The target was a flavin reductase family protein: MTFDSRDFRHALGCFPTGVVVVTAAAGKDPMGITVNSFASVSLDPPLVLWCMDRKSSRYHTFTTAKNFTISVLGSDHKAVSVRLAKPGEHKLDGLALVATEAGPPGLADALALLECAREAVHDAGDHTIIVGRVERFTWHKTGAPLVYFRGRYGALADSG

The starting binder was a nanobody, numbered sequentially rather than by an antibody scheme: QVQLVESGGGVVQTGDSLMLSCTVSGHTSDVRFIGWFRQTPRKQREFVAAIVVRMDATIYGNSVKGRFTVSRDNAKNMVYLRMNSLKPEDTAVYFCAVTLTSGLYLFKPEQWDYWGQGTQVTVSS

Predicted complex (target, then binder):
């Protein structure tokens, strides 16, 4: 059985997501990548996951990093999201970053920052599932999320 | 509208410390970043430092990191830039600025929405 890959992507795109940037150390300089594959996994222990494309030029960096930071993007972060989603464009030069206690820096003004240790790595077809144990986090009551739906950026409507 | 007024500039000697102040007033509920730039003749404004309002965190330009400190007193609506170990190269007009959006490139002056008039700092040898 063979699926049309465009049709399958359209079906997957019916599920709206937030958007995150994952940062990891790469020698002297941190690197970042935009993903929409972020999900919560467990509250106790506190676990999250995201998926890394095996074809990415930074695949080794992100799958072997012992620590990574997840920045949950707000509606004003669209340009950051677009930049760090492009193949080969993972440098953080010029972006506003904030220090974390023990891990890579987070994006300034993110809705939440999750400082993670790599818990597990699982092969999953053309991607690798990376499970993070959340060691510290911050979150904020204000700000609107950046939404991704049907392959396009969008916004959250007021739910009343 | 946000209004910004800088103060505290002046003439000091190499190695001295100086503190600049900025009063931030008007409609401030949407301010995302508050920061400082500086400008010398014939050059573009250079990013100095900023406060990330939501995170209460600070960002510094490479040329001032370790010597300058930005801080905020919310009760007084004041932002401060303490400049230590001043050098002749720090001579410039210093501007306080704010932005109402999270910008991709905070080091670029065009990302900032409101500006003060500037205060002169002169560091002599």
């Amino acid at each position: 059985m063979t699926f049309d890959s465009r049709d399958f992507r359209h079906a997957l795109g019916c599920f709206p997501t937030g958007v995150v940037v994952v940062t990891a150390a790469a020698g002297k300089d941190p690197m970042g990548i935009t993903v929409n594959s972020f999900a919560s996994v467990s509250l106790d222990p506190p676990l999250v996951l995201w998926c890394m494309d095996r074809k990415s030029s930074r695949y080794h960096t992100f799958t072997t990093a012992k620590n990574f930071t997840i920045s949950v993007l707000g509606s004003d972060h669209k340009a950051v999201s677009v930049r760090l989603a492009k193949p080969g464009e993972h440098k953080l030069d010029g972006l506003a970053l904030v220090a974390t206690e023990a891990g890579p820096p987070g994006l300034a003004d993110a809705l939440a920052l999750l400082e993670c240790a790599r818990e597990a790595v699982h092969d999953a077809g053309d991607h690798t599932i990376i499970v993070g144990r959340v060691e510290r986090f911050t979150w904020h009551k204000t700000g609107a999320p950046l939404v991704y739906f049907r392959g396009r950026y969008g916004a959250l409507a007021d739910s009343g | 509208q946000v209004q910004l007024v800088e103060s505290g500039g002046g003439v000091v000697q190499t190695g001295d410390s100086l503190m600049l102040s900025c009063t931030v007033s008007g409609h401030t509920s949407d301010v995302r970043f508050i920061g400082w730039f500086r400008q010398t003749p014939r050059k573009q404004r250079e990013f100095v430092a900023a406060i990330v309002v939501r995170m209460d965190a600070t960002i510094y330009g490479n040329s001032v990191k370790g010597r300058f400190t930005v801080s905020r007193d919310n009760a007084k609506n004041m932002v401060y830039l303490r400049m230590n170990s001043l050098k002749p190269e720090d001579t410039a007009v210093y501007f306080c600025a704010v932005t109402l959006t999270s910008g991709l490139y905070l080091f670029k002056p065009e990302q900032w929405d409101y500006w003060g008039q500037g205060t002169q700092v002169t560091v002599s040898s």

All structures and binding effects were predicted by computation, and none was measured experimentally.

The first candidate carried V31I in the binder's CDR1, where Val31 had no steady contact with the target. The predicted effect on binding was unfavorable, and the starting design remained the baseline, the best design so far. The variant could not be placed reliably on the target, and the contacts did not explain the cost of one extra methyl group.

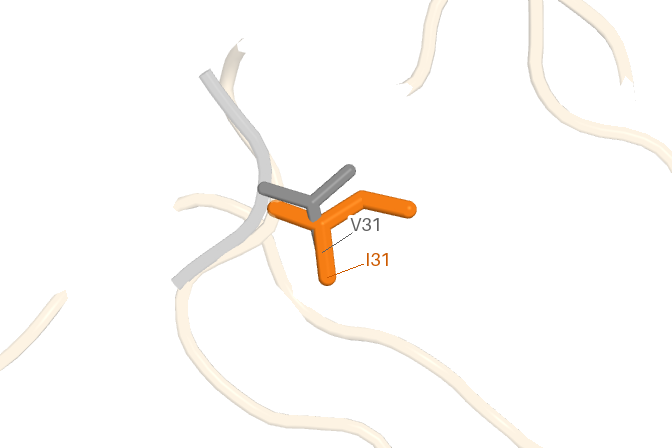
V31I is shown with the old side chain in gray and the new one in orange; target residues, blue in close-ups, are too distant to appear. Throughout, dashed lines are the polar contacts of just the one model drawn; only those that persist from model to model count as bonds in the text.

The next candidate combined R54K and M55R in CDR2 with L100R in CDR3. Binder Arg54 formed a salt bridge with target Asp109, hydrogen-bonded to the backbone of Asp109 and Thr142, and lay against His140. Met55 nestled among target Val98, Ala108, Asp109, Ala110, Leu113 and His140, while Leu100 had no steady contact. With these mutations, the modelled complex seemed far more loosely bound, and no dependable pose emerged. Lysine may have lacked arginine's hydrogen-bonding geometry, and a charge probably suited Met55's largely nonpolar patch poorly, but neither effect was isolated.

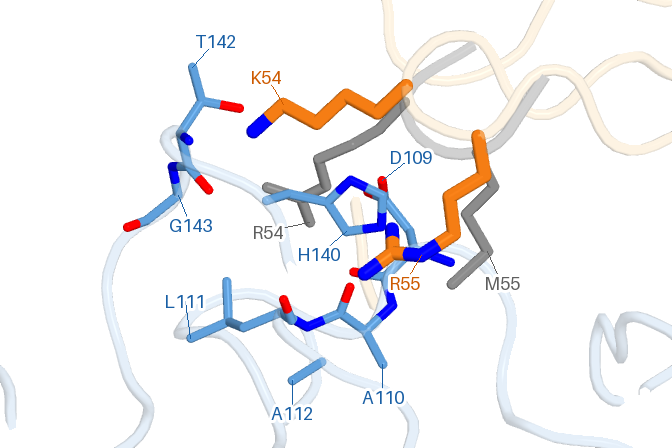
M55R and R54K are overlaid on the baseline pose near target Asp109, Ala110, His140 and Thr142.

I59V in CDR2 came with S102I and L104A in CDR3. Ile59 touched target Ala96, Ser102 hydrogen-bonded to target Asp109, and Leu104 rested on target Ala79, Val80 and Leu95. Prediction suggested that this variant might well bind far less tightly than the baseline. Its placement was uncertain. Losing a hydroxyl and shortening two nonpolar side chains could each have contributed.

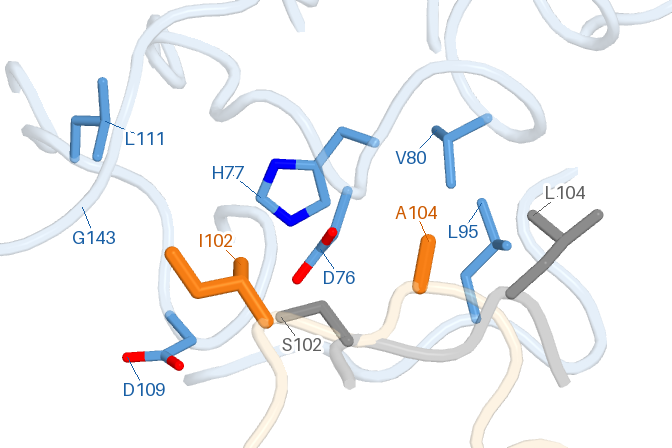
L104A and S102I appear with target Asp76, His77, Val80, Leu95 and Asp109.

L100V shortened a CDR3 residue that made no lasting target contact. Applied to the baseline, it was predicted to disfavor binding, and it gave no reliable pose. The contacts offered no explanation, although a side chain branched close to the backbone might have altered the loop's shape.

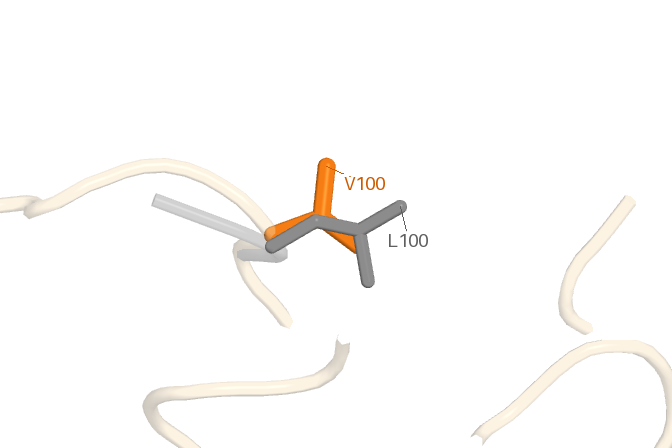
L100V is shown with no target residue near enough to draw.

R54L, I59L and L106V were tried together. Arg54 held its salt bridge and hydrogen bonds around target Asp109, while Ile59 and the CDR3 residue Leu106 both leaned on target Ala96. What the mutations did to predicted binding was weaken it greatly. No clear bound arrangement was found. Leucine cannot make arginine's polar interactions, which was a plausible cause, but the two changes beside Ala96 may also have mattered.

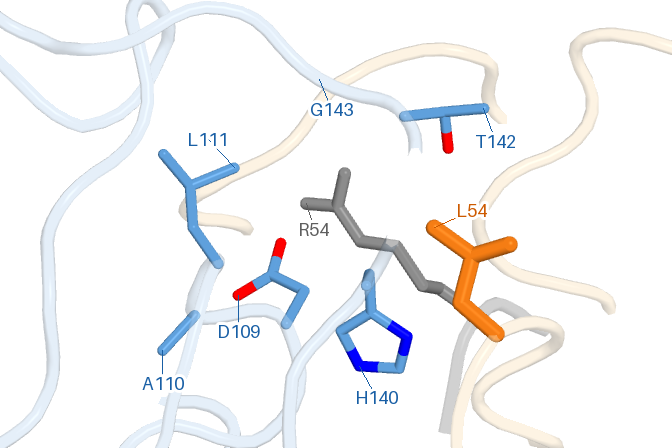
R54L appears beside target Asp109, His140 and Thr142.

Another candidate joined V52L, I59T and L106F. Val52, in CDR2, sat against target Ala108 and Asp109, and the other two residues touched target Ala96. For binding to the target, the set was computed to be strongly unfavorable. New contacts could not be assigned with confidence. Two larger side chains may have crowded the interface, while threonine offered less nonpolar surface than isoleucine.

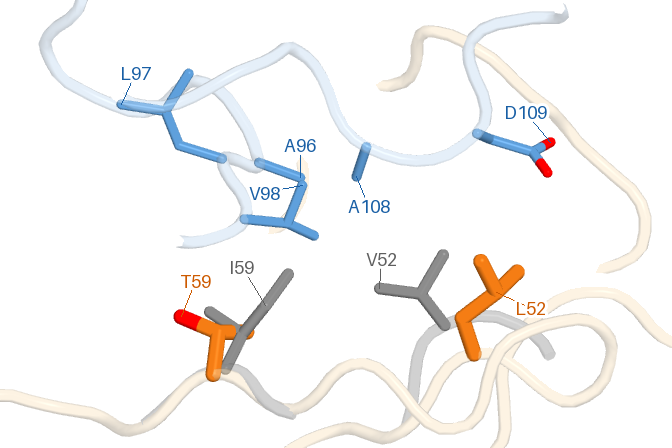
I59T and V52L are overlaid on the baseline pose near target Ala96, Val98, Ala108 and Asp109.

T101S removed a methyl group from Thr101, a CDR3 residue that only grazed target Asp76. With T101S, the predicted complex seemed much more loosely bound, and the binder's position became uncertain. So faint a contact did not account for so large a loss.

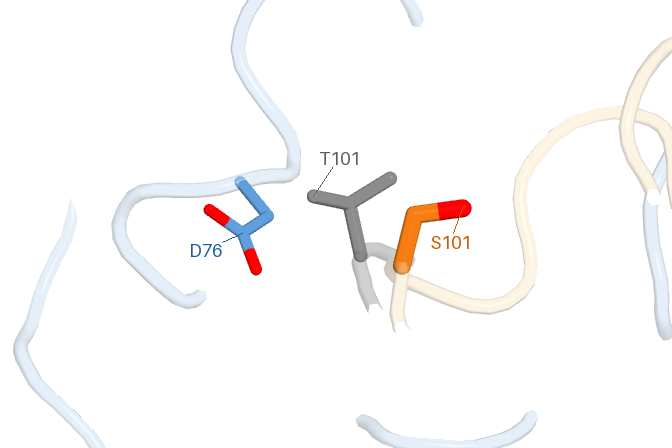
T101S is shown next to target Asp76.

F107Y added a hydroxyl to Phe107 in CDR3, which just brushed target Gly94. Taken alone, the variant was expected to bind far less tightly than the baseline. It yielded no trustworthy pose. The hydroxyl may have lacked room or a hydrogen-bonding partner, though the contacts did not establish this.

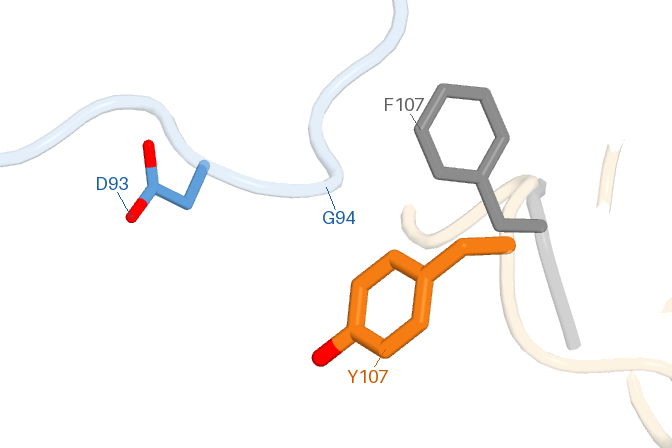
F107Y appears with target Asp93 and Gly94.

L104F put an aromatic ring where binder Leu104 met target Ala79, Val80 and Leu95. Applied to the baseline, it strongly disfavored binding in the prediction, leaving no well-defined complex. Phenylalanine is also hydrophobic, so the site probably depended on leucine's size and shape as well as its nonpolar character.

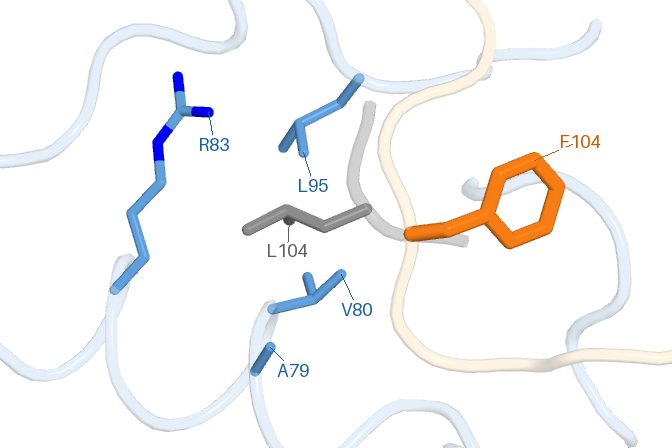
L104F is overlaid on the baseline pose among target Ala79, Val80, Arg83 and Leu95.

V52T exchanged a methyl group for a hydroxyl where binder Val52 lay against target Ala108 and Asp109. Its computed effect was to weaken binding sharply, and the variant could not be positioned reliably. Because threonine and valine have nearly the same shape, a likely cost was shielding a polar group from water without giving it a partner.

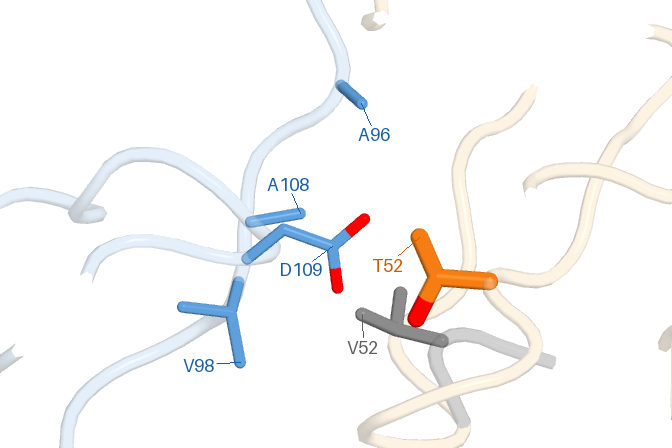
V52T is shown with target Ala96, Val98, Ala108 and Asp109.

I59L, S102Q and Y105W came next. Ile59 touched target Ala96, Ser102 hydrogen-bonded to target Asp109, and Tyr105 in CDR3 hydrogen-bonded to target Arg83 while resting on Gly94. The predicted effect on the interaction was highly unfavorable, with no convincing pose. Tryptophan lacks tyrosine's hydroxyl, and glutamine may have been too long for serine's place, but the three effects could not be separated.

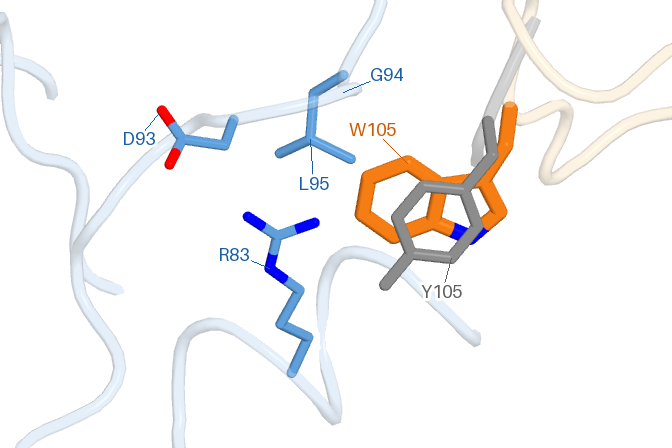
Y105W is overlaid on the baseline pose near target Arg83, Asp93, Gly94 and Leu95.

T99I, T101S and K108E all fell in CDR3. Thr99 and Lys108 of the binder had no steady target contacts, and Thr101 lightly touched target Asp76. With these mutations, the modelled complex seemed far more tightly bound, and the candidate became the baseline.

Ile99 and Glu108 also made no steady contacts, and Ser101 still only grazed Asp76. The gains appeared elsewhere: binder Arg32 in CDR1 settled against target Asp76, and Arg54 gained a hydrogen bond to target Thr142. This suggested an indirect effect, perhaps through loop shape or charge. No single mutation could be credited, and since T101S had fared badly alone, its effect was apparently changed or outweighed by its companions.

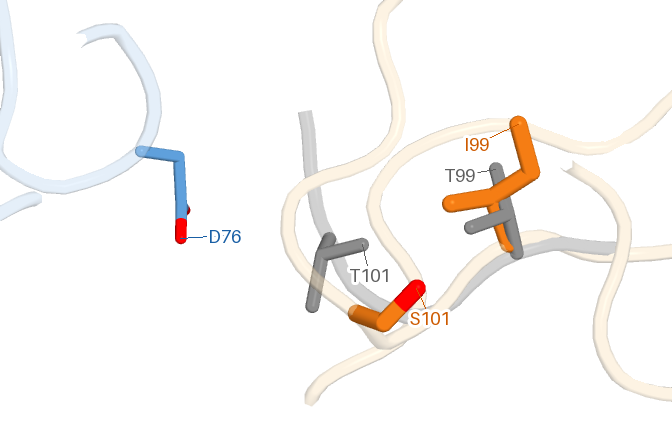
T101S and T99I appear with target Asp76.

G103N gave a side chain to Gly103, a CDR3 residue without a steady target contact. By prediction, this variant might well bind more tightly than the baseline, and it was carried forward as the new one. Asn103 made no lasting contact itself, but neighboring Ser102 gained a backbone hydrogen bond to target Asp76 and hydrogen bonds to His77 and Asp109, the last also seen in the starting design. Binder Arg32 lost its contact with Asp76, as did Tyr105 with target Gly94. Replacing flexible glycine may have steadied the loop in a shape that presented Ser102 better.

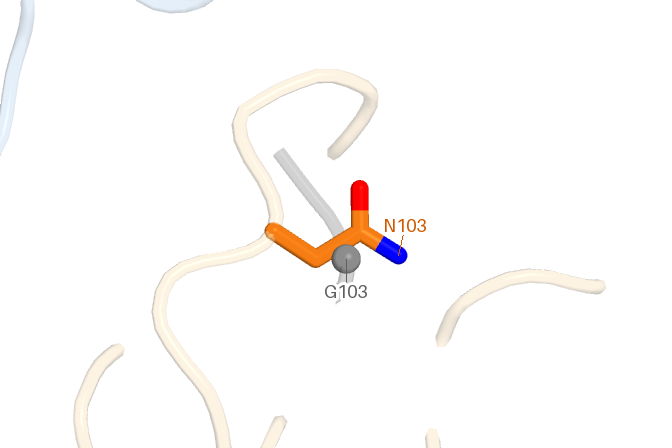
G103N is shown with no target residue within drawing range.

M55H changed the CDR2 methionine that contacted target Val98, Ala108, Asp109, Ala110, Leu113 and His140. Applied to the new baseline, it was predicted to disfavor binding heavily, and its pose was unresolved. A rigid, polar ring probably could not follow this mostly nonpolar surface as flexible methionine did, a reading consistent with the earlier candidate containing M55R.

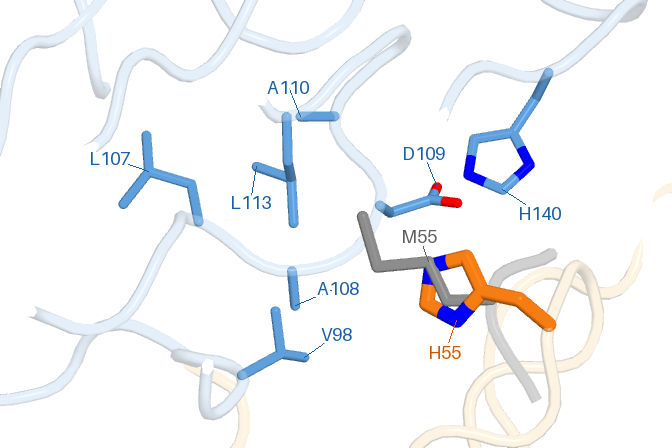
M55H is overlaid on the baseline pose near target Val98, Ala108, Ala110, Leu113 and His140.

L104Q introduced an amide at binder Leu104, which by now lay against target His77, Val80, Leu107 and Ala108 and shared a backbone-to-backbone hydrogen bond with Ala96. What it did to modelled binding was weaken it greatly. No reliable placement remained. Burying a polar group here was probably costly, and together with L104F the result suggested a need for both nonpolar character and a leucine-like shape.

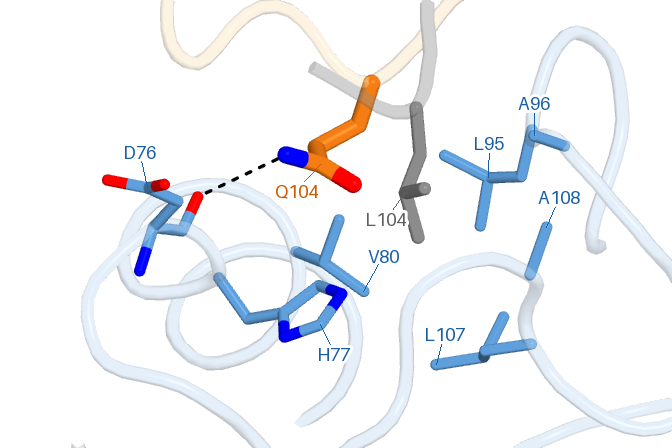
L104Q appears among target His77, Val80, Ala96, Leu107 and Ala108.

R54E reversed the charge of binder Arg54, which still paired with target Asp109, hydrogen-bonded to the backbone of Asp109 and Thr142, and touched His140. The prediction for binding was strongly unfavorable, and the bound arrangement was uncertain. Glutamate would likely repel Asp109, and it could not donate arginine's hydrogen bonds.

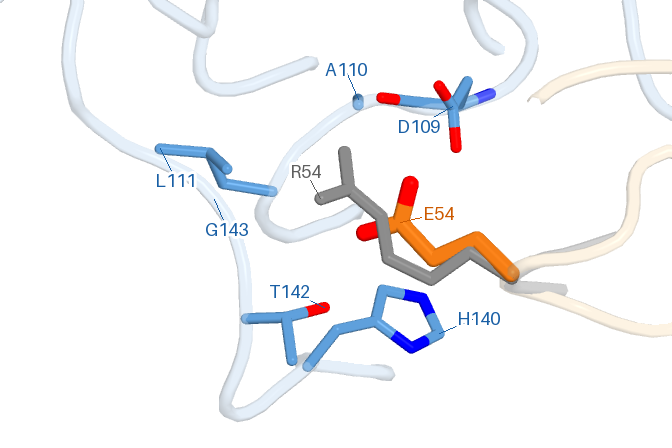
R54E is overlaid on the baseline pose near target Asp109, His140 and Thr142.

R54L, this time alone, placed a nonpolar side chain at the same site beside target Asp109, His140 and Thr142. With R54L, the computed complex seemed far more loosely bound. Leu54 still rested on His140, but the salt bridge and hydrogen bonds were gone, and binder Ser102 no longer packed against target Asp76. Nonpolar contact apparently could not replace arginine's polar network, in keeping with every other substitution tried there.

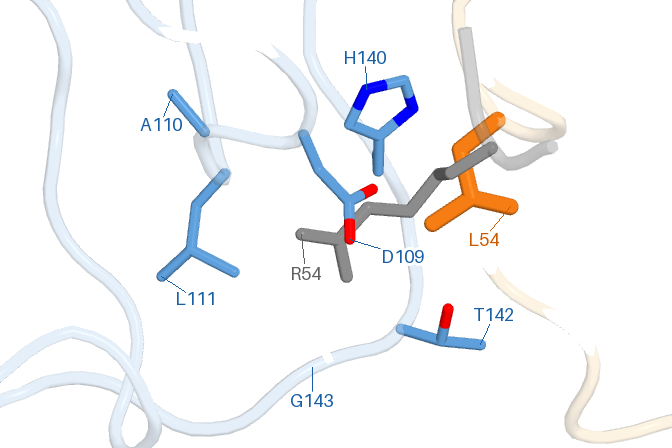
R54L is shown with target Asp109, Ala110, His140 and Thr142.

F107A removed the ring of binder Phe107, which in this baseline lay on target Gly94 and Ala96. Taken alone, the variant was predicted to bind about as tightly as the baseline, and it was not carried forward. Ala107 had no steady contact, while binder Tyr105 regained its contact with Gly94, perhaps in compensation. The ring thus seemed dispensable here, even though adding a hydroxyl to it had been costly in the starting design.

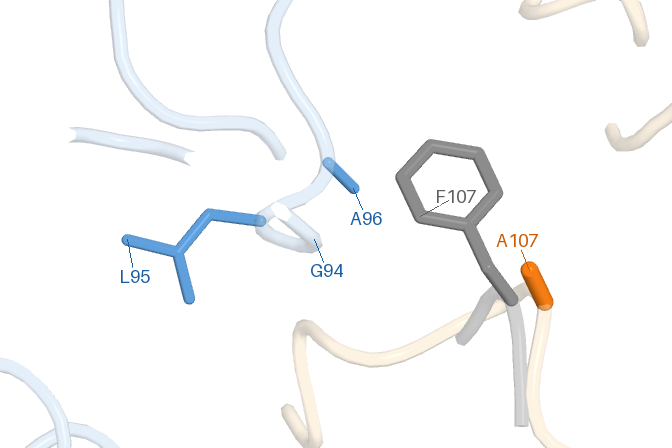
F107A appears with target Gly94, Leu95 and Ala96.

The best design overall carried T99I, T101S, G103N and K108E, and was predicted, with a confidently modelled interface, to bind far better than the start: QVQLVESGGGVVQTGDSLMLSCTVSGHTSDVRFIGWFRQTPRKQREFVAAIVVRMDATIYGNSVKGRFTVSRDNAKNMVYLRMNSLKPEDTAVYFCAVILSSNLYLFEPEQWDYWGQGTQVTVSS

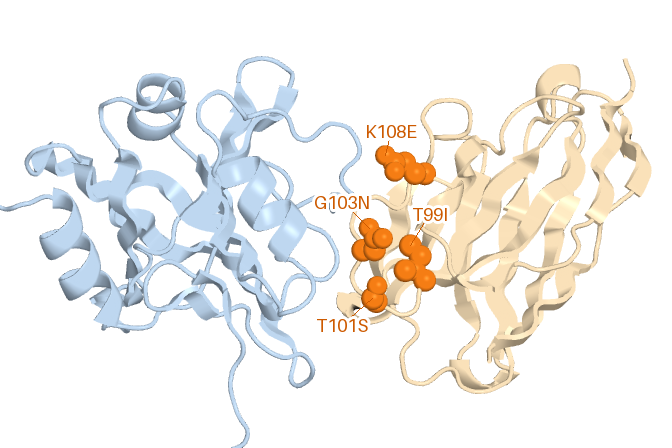
The final complex shows the target in pale blue and the binder in pale orange, with side chains that differ from the start as orange spheres.

The predictions favored a binder that surrounded target Ala108 and Asp109 using mainly CDR2 and CDR3, helped by Phe33 in CDR1. In CDR2, they favored arginine at 54 for its salt bridge and hydrogen bonds, flexible nonpolar methionine at 55, and small nonpolar valine at 52. In CDR3, they favored a small hydrogen-bonding serine at 102, facing target Asp76, His77 and Asp109, and leucine at 104 against the patch around target Val80. Binder Tyr105 bonded to target Arg83, and the aliphatic Ile59 and Leu106 covered target Ala96, though these three and Ser102 were changed only in combinations.

The predictions argued against removing or reversing the charge at binder position 54, adding polarity at 52, 55 or 104, and enlarging 104 or 107. Even conservative changes without steady contacts, at 31 and 100, carried a cost. What they favored was keeping the main contact residues and adjusting the CDR3 positions around them, with Ile99, Ser101 and Glu108 taken as a set and Asn103 added to it.